# Editing a nanobody against a bacterial VOC family protein

Target, a bacterial VOC family protein: MEFFSTVHFISGHHLDVIIEADNLEAAVQWWQEQLSQEKPVLAWRGFSPKRPVVINTENVAYVDSIERARPETELRHPTPFGTP

Starting nanobody: QVQLVESGGGSVQAGGSLRLSCAASGSTFNIKRMGWYRQAPGKQRELVAAITSSGKTYYADFVKGRFTISRDNAKNTVYLQMNSLKPEDTAVYYCKAVQINNDPPLQLSRYWGQGTQVTVSS

Modelled complex:
């Protein structure tokens, strides 16, 4: 499964990336493992095509917004105008 | 908050040994990595050795088996045993700790000690 993640850097910039994990708990644990090591993290950007991105963990402040990326499907958002 | 207290620095002659200690105190939950960096005058701070909470170790190439990092998780203390010291090992040695929240947002908090001087004479 693919999971979105937002990497927030010490600079104040952020980067939205995709990682692969079996479930949400595994995705969180994967980030904790990667961020605890003395090596860069490999993640992905985009979805056609996927592009690799390398994250230097020394520059990371926090990671949030970890959630399952679903195949693009039409989501029904019935917000009728003038009809509460 | 985490406070790091370093000890064990000092002066020795070439070929000698020193053991550095760094004790973490305060809110020491989930300290995922501890390690030692050094900085000689006019040089950039560089990694010497690091150890994760699971016991995985990393050493700079210049260590060449002369230094050994270890960790006592119960005391939140990291040690650097330095053997076969050389004059080029002369530097200020800094302890670093990296703490990561258990749940999102996965905040990284980085703490540094004040540094301890190591001086190796010919």
């Amino acid at each position: 499964m693919e999971f979105f993640s937002t990497v927030h850097f010490i600079s104040g910039h952020h980067l939205d990336v995709i990682i692969e994990a079996d479930n949400l708990e595994a995705a969180v644990q994967w980030w904790q493992e990667q961020l605890s090591q003395e090596k860069p993290v490999l993640a992905w950007r985009g979805f056609s095509p996927k592009r690799p991105v390398v994250i230097n963990t020394e520059n990371v402040a926090y990671v949030d917004s970890i959630e399952r990326a679903r195949p693009e499907t039409e989501l029904r958002h019935p917000t009728p105008f003038g009809t509460p | 908050q985490v406070q790091l207290v370093e000890s064990g620095g000092g002066s020795v002659q070439a070929g000698g040994s020193l053991r550095l200690s760094c004790a973490a105190s305060g809110s020491t939950f989930n300290i995922k990595r501890m390690g030692w960096y050094r900085q000689a005058p006019g040089k950039q701070r560089e990694l010497v050795a690091a150890i994760t909470s699971s016991g995985k170790t990393y050493y700079a190439d210049f260590v060449k088996g002369r230094f050994t990092i270890s960790r006592d998780n119960a005391k939140n203390t990291v040690y650097l045993q330095m053997n076969s010291l050389k004059p080029e090992d002369t530097a200020v040695y800094y302890c670093k700790a990296v703490q990561i929240n258990n749940d999102p947002p996965l905040q990284l908090s980085r703490y540094w000690g004040q540094g301890t001087q190591v001086t190796v004479s010919s």

The site on the target comprises a helical stretch from V28 to Q37, loop residues E38 and K39, and a segment from T57 to D64 that ends in a strand. The nanobody's CDR3 pairs with that strand and reaches the helix, while CDR1 and CDR2 sit around target S36 to K39.

All structures and binding outcomes here are model predictions, and experiments could disagree. Numbering is sequential along each chain, without an antibody scheme. Every edit is to the nanobody, and each mutant is compared with the working design, the best so far.

## 1. L106I

In CDR3, L106 packs against target V28, W31 and Q32 and shares a backbone hydrogen bond with V63. The mutant's estimated affinity is lower than the working design's. Isoleucine keeps all these contacts, so they do not explain the loss.

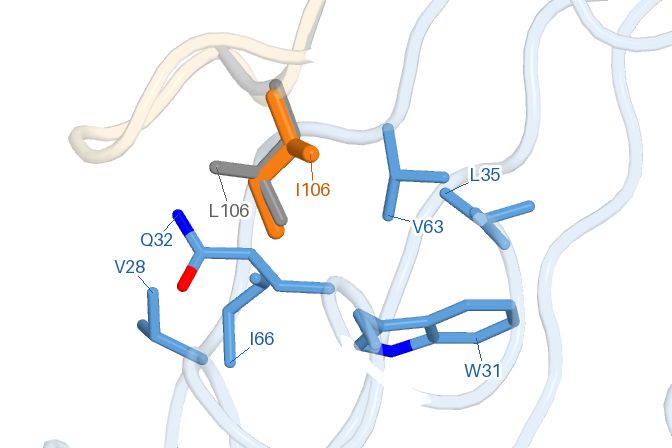
L106I beside target V28, W31, Q32 and V63, with the old side chain gray, the new one orange and the target blue. Here and below, any dashes link polar atoms that lie close in one sampled model; the discussion ignores those that don't recur across predictions.

## 2. L108V

L108, also in CDR3, rests on target L35 and pairs with the A61 backbone. With valine, the modelled complex appears more stable, and the edit is kept. V108 holds the backbone bond and packs against A61 in place of L35. Its compact, beta-branched shape probably suits strand pairing.

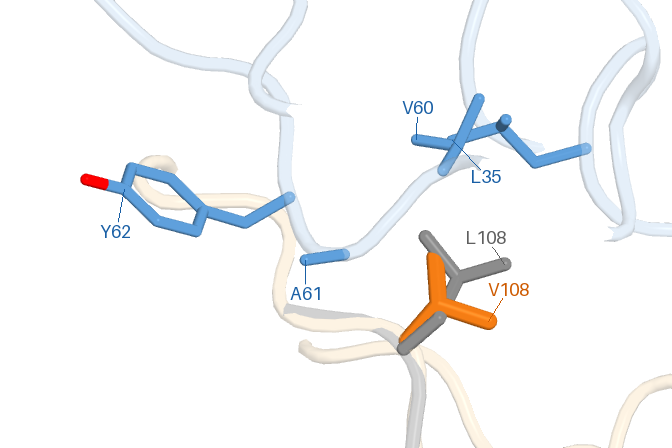
L108V with target L35, V60, A61 and Y62.

## 3. P105T

CDR3's P105 only grazes target Y62, V63 and D64. In a word, the prediction is worse. Threonine packs against target D64, but nanobody N101 and N102 lose their backbone bonds to target Q32, and nanobody P104 leaves target V28. Proline's rigid ring may be shaping the loop.

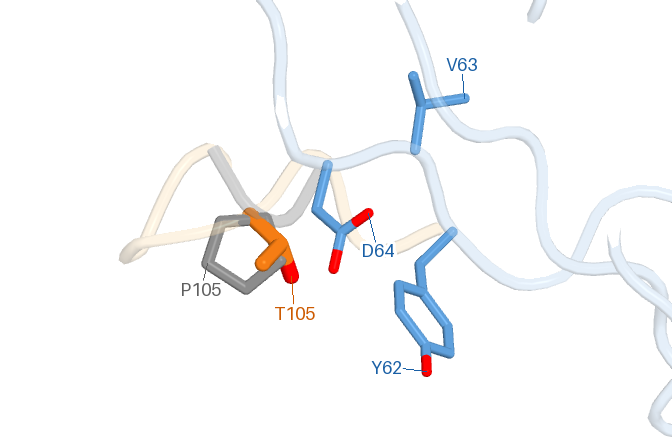
P105T with target Y62, V63 and D64.

## 4. I100F

I100 in CDR3 lies against Q32, L35 and S36 on the target helix. Estimated affinity falls far below the working design's. No reliable pose emerges, so there are no new contacts to read; the aromatic ring may be too bulky here.

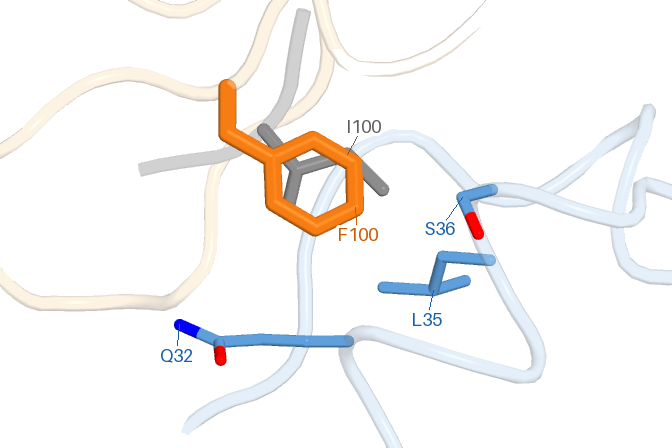
I100F with target Q32, L35 and S36.

## 5. N30S/P105T/V108L

N30 in CDR1 brushes target Q32, P105 skims the target strand, and V108 sits on target A61. The predicted complex appears much less stable. S30 finds no steady partner, T105 meets target Y62 and D64, and L108 regains target L35. The CDR3 backbone bonds to target Q32 vanish again. P105T and the return to leucine are each unfavorable alone, so both may contribute.

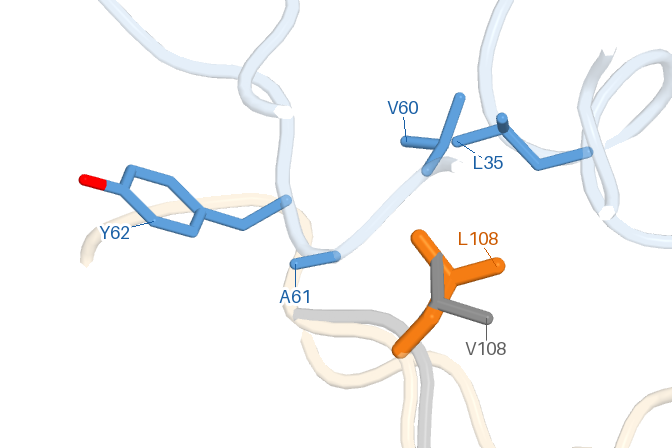
V108L with target L35, V60, A61 and Y62.

## 6. A50I/Y58R/I100W

In CDR2, A50 hardly reaches target E38, while Y58 lies on Q37 and E38; I100 contacts the target helix. The predicted verdict is far worse. I50 adds little. R58 bonds to the target backbone but brings positive charge near target K39. W100 keeps the helix contacts, while nanobody L106 loses target V28 and Q32. Repulsion and crowding are both plausible, and cannot be separated.

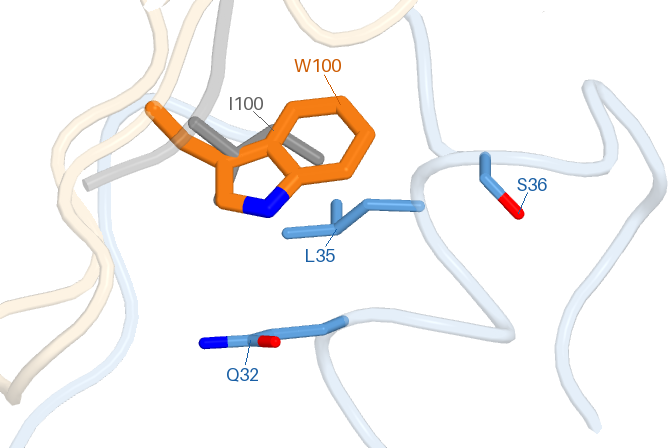
I100W with target Q32, L35 and S36.

## 7. R110K

R110 in CDR3 forms a salt bridge with target E58 and hydrogen bonds to the T57 and V60 backbone. Affinity is estimated to drop. Lysine keeps the salt bridge but loses both backbone bonds, suggesting that arginine's broad guanidinium group supplies more than charge.

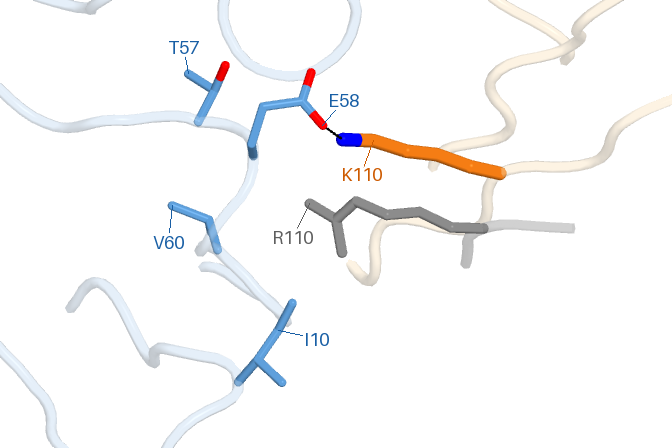
R110K with target T57, E58 and V60.

## 8. K96T/N102Y/R110K

In CDR3, K96 and R110 both form salt bridges with target E58, and the N102 backbone bonds to target Q32. The computed complex appears far less stable, with no dependable pose. Removing one positive charge and altering the other may undermine the hold near target E58, though no edit can be singled out.

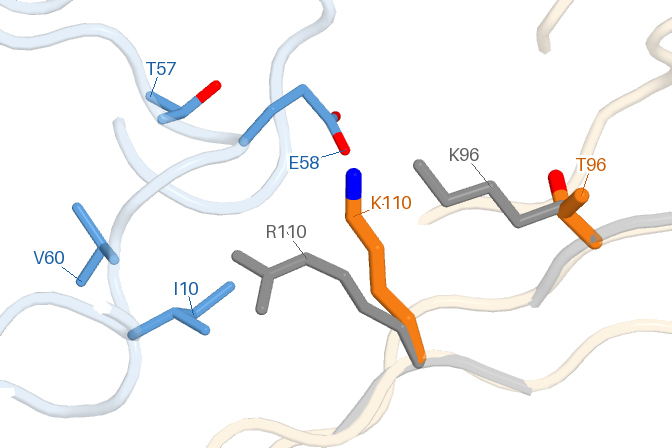
R110K and K96T laid onto the earlier design's pose, with target T57, E58 and V60.

## 9. V108H

V108 touches target A61 through both backbone and side chain. For histidine, the prediction is much worse. H108 keeps the pairing and adds hydrogen bonds to the target backbone at L35, T57 and V60, while nanobody R110 loses its bond to T57. The new bonds probably fail to repay the cost of accommodating a larger, polar ring.

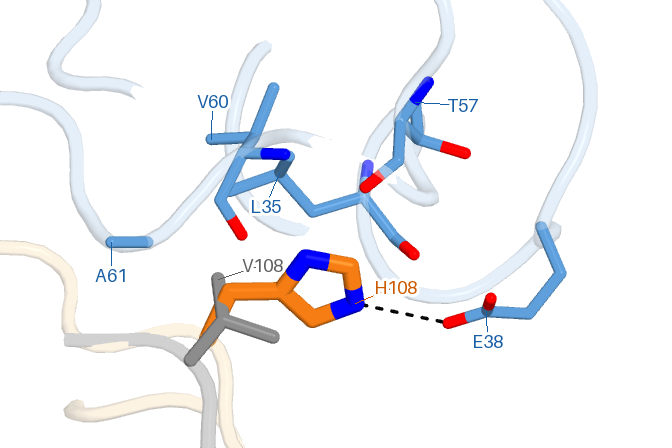
V108H with target L35, T57, V60 and A61.

## 10. K32R

K32 in CDR1 leans on target S36. The mutant's estimated affinity is higher, and it becomes the working design. Arginine keeps that contact, packs against target Q32 and forms a salt bridge with E33, while nanobody N30 gains a hydrogen bond to target Q32. The longer reach likely lets it use more of the helix's polar face.

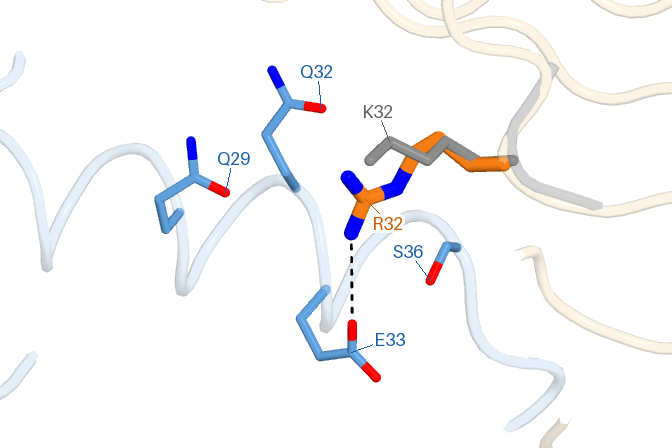
K32R with target Q29, Q32, E33 and S36.

## 11. P105T

P105 still makes only glancing contact with target Y62 to D64, now in a design carrying R32. With threonine, the modelled complex appears much less stable. T105 again packs against target D64, but nanobody R32 loses target Q32 and E33, and nanobody N30 loses its hydrogen bond. Proline seems to support contacts well beyond its own.

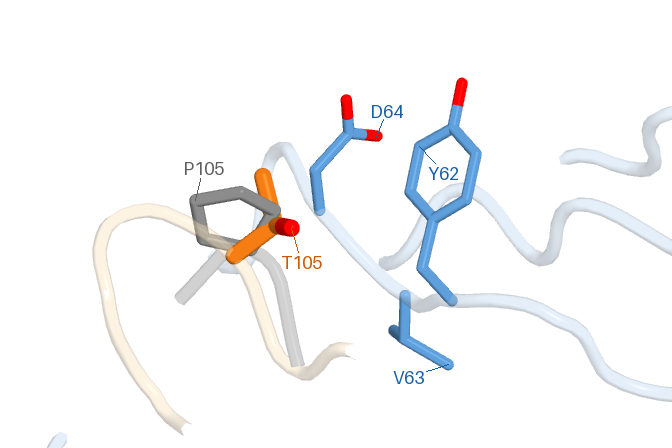
P105T with target Y62, V63 and D64.

## 12. Y58D/N102Y/Q107R

Y58 lies on target Q37 and E38, and the N102 backbone bonds to target Q32. CDR3's Q107 packs against target Y62 and bonds to the A61 backbone. In a word, the prediction is better, and all three edits carry forward.

D58 forms a salt bridge with target K39, Y102 keeps the backbone bond, and R107 keeps only the Y62 packing. Target E38 trades its salt bridge with nanobody R33 for one with nanobody K96. Charge matching at target K39 is a plausible reason, but no mutant isolates it.

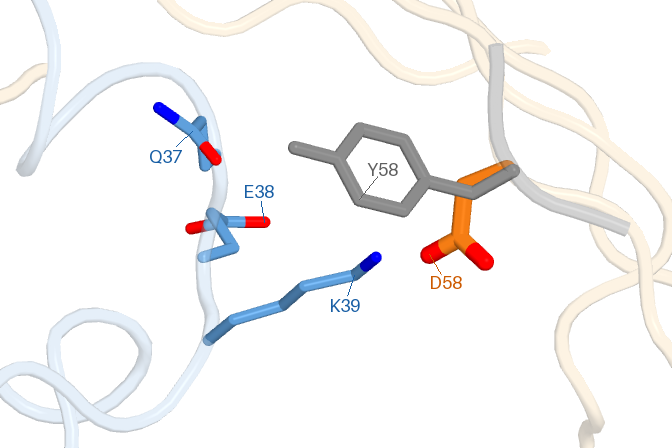
Y58D with target Q37, E38 and K39.

## 13. S54Y/I100R/L106E

S54 in CDR2 just brushes target E33, I100 packs against the target helix, and L106 covers target V28 and W31. Estimated affinity is far lower, and no trustworthy pose is found. Replacing two hydrophobic contacts with charges is a likely cause, though S54Y could also contribute.

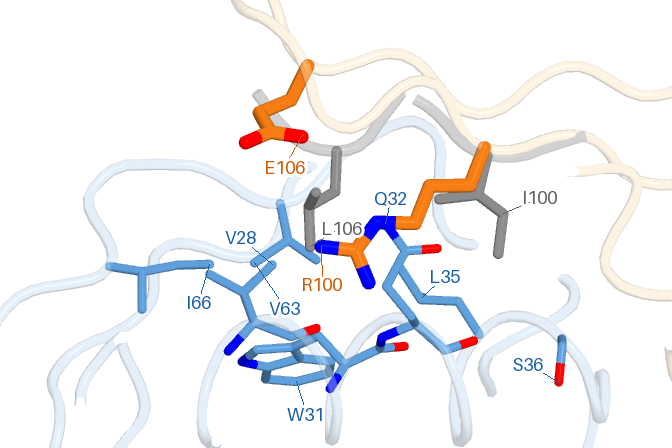
L106E and I100R laid onto the earlier design's pose, with target V28, W31, Q32, L35 and S36.

## 14. R33L/V98R/V108T

CDR1's R33 spans target S36 to E38 and bonds to the Q37 backbone. In CDR3, V98 touches target E38, and V108 packs against target L35 and A61. The predicted complex appears far less stable.

L33 loses target Q37. R98 forms salt bridges with target E38 and E58, and T108 adds hydrogen bonds to the target backbone, but the salt bridges of nanobody D58 and R110 to target K39 and E38 disappear. The new polar contacts may come at the expense of more useful ones.

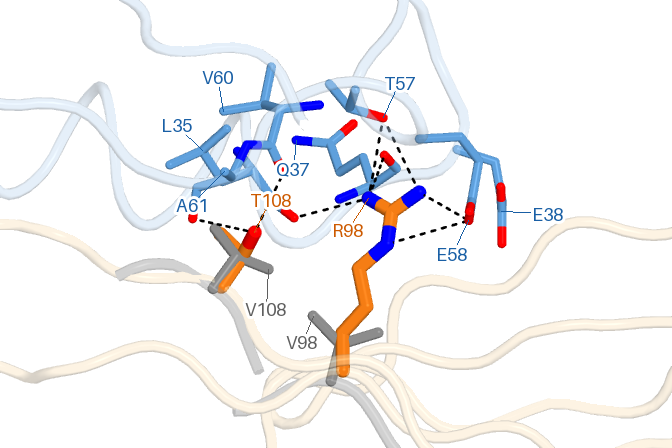
V98R and V108T with target L35, E38, T57, E58, V60 and A61.

## 15. I100V

I100 covers target Q32, L35 and S36. The predicted result for valine is worse. One carbon smaller, it keeps Q32 and L35 but loses S36. Given the phenylalanine result, this position seems to need a side chain of about isoleucine's size.

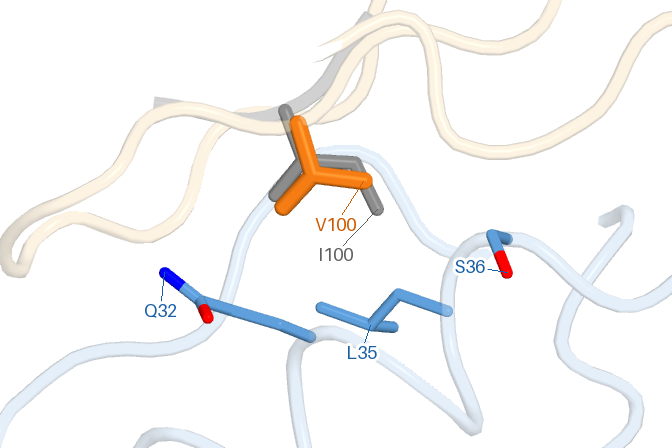
I100V with target Q32, L35 and S36.

## 16. N30D

N30 now hydrogen bonds to target Q32. Affinity is estimated to be lower with aspartate, which makes no lasting contact. It has nearly asparagine's shape but lacks the amide donor, which probably costs the bond.

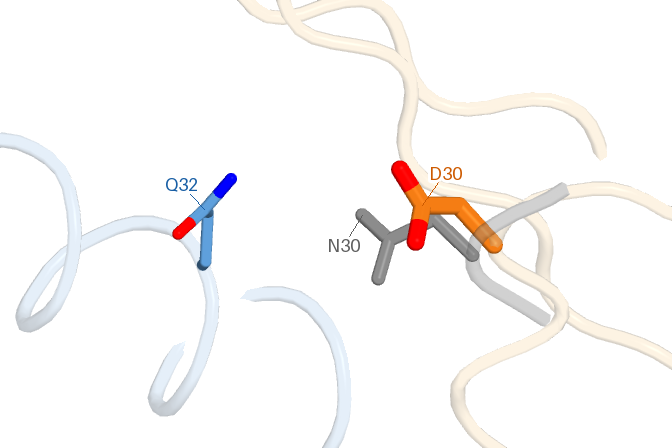
N30D with target Q32.

## 17. V108S

V108 packs against target L35 and A61 and pairs with the A61 backbone. The modelled complex appears much less stable with serine. S108 only grazes target L35 and loses the pairing, and nanobody R33 releases target Q37. Serine is likely too small and polar to secure the strand.

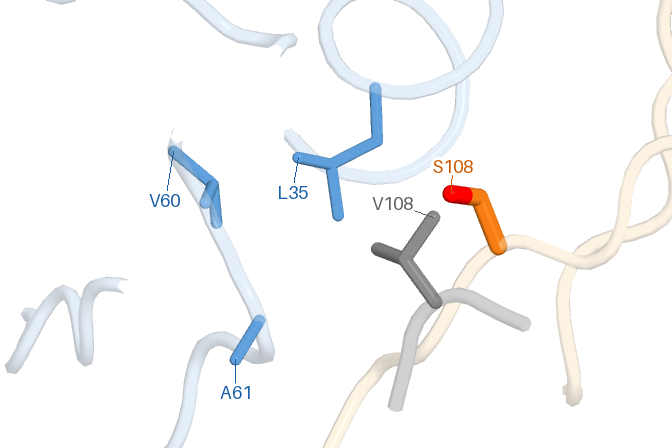
V108S with target L35, V60 and A61.

## What the target wants

The best design is mutant 12, carrying K32R/Y58D/N102Y/Q107R/L108V. It has a confidently modelled interface and is predicted to bind far better than the start.

Final nanobody: QVQLVESGGGSVQAGGSLRLSCAASGSTFNIRRMGWYRQAPGKQRELVAAITSSGKTDYADFVKGRFTISRDNAKNTVYLQMNSLKPEDTAVYYCKAVQINYDPPLRVSRYWGQGTQVTVSS

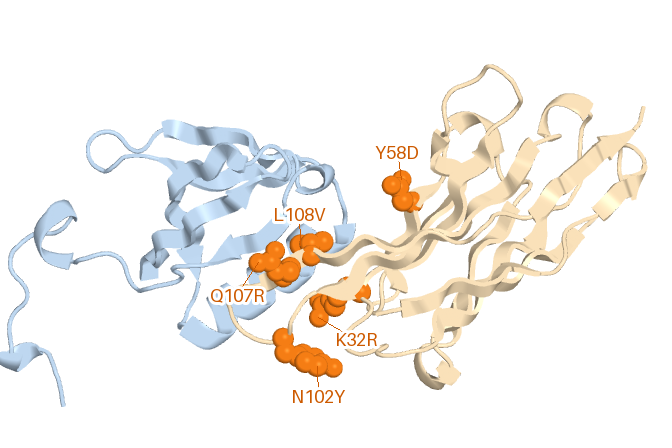
The final complex, with the target pale blue, the nanobody pale orange and the side chains changed from the start as orange spheres.

The predictions favor closely fitted aliphatic side chains in CDR3: I100 on the target helix, L106 on target V28 and W31, and V108 by target L35 and A61. The last two also pair with the target's strand backbone. Nanobody P105 is favored despite touching little, probably for loop shape.

Around this core, they favor matched polar groups: nanobody R32 at target E33, N30 at target Q32, and R110 at the target T57 and V60 backbone. Nanobody D58 facing target K39, and R33 and K96 at target E38, fit the pattern, though none is tested alone.

The predictions disfavor aromatic bulk or a smaller side chain at nanobody position 100, polar residues at 108, and probably charges at 100 or 106. Even conservative swaps such as L106I and R110K carry a predicted cost, and extra hydrogen bonds alone do not make a better design.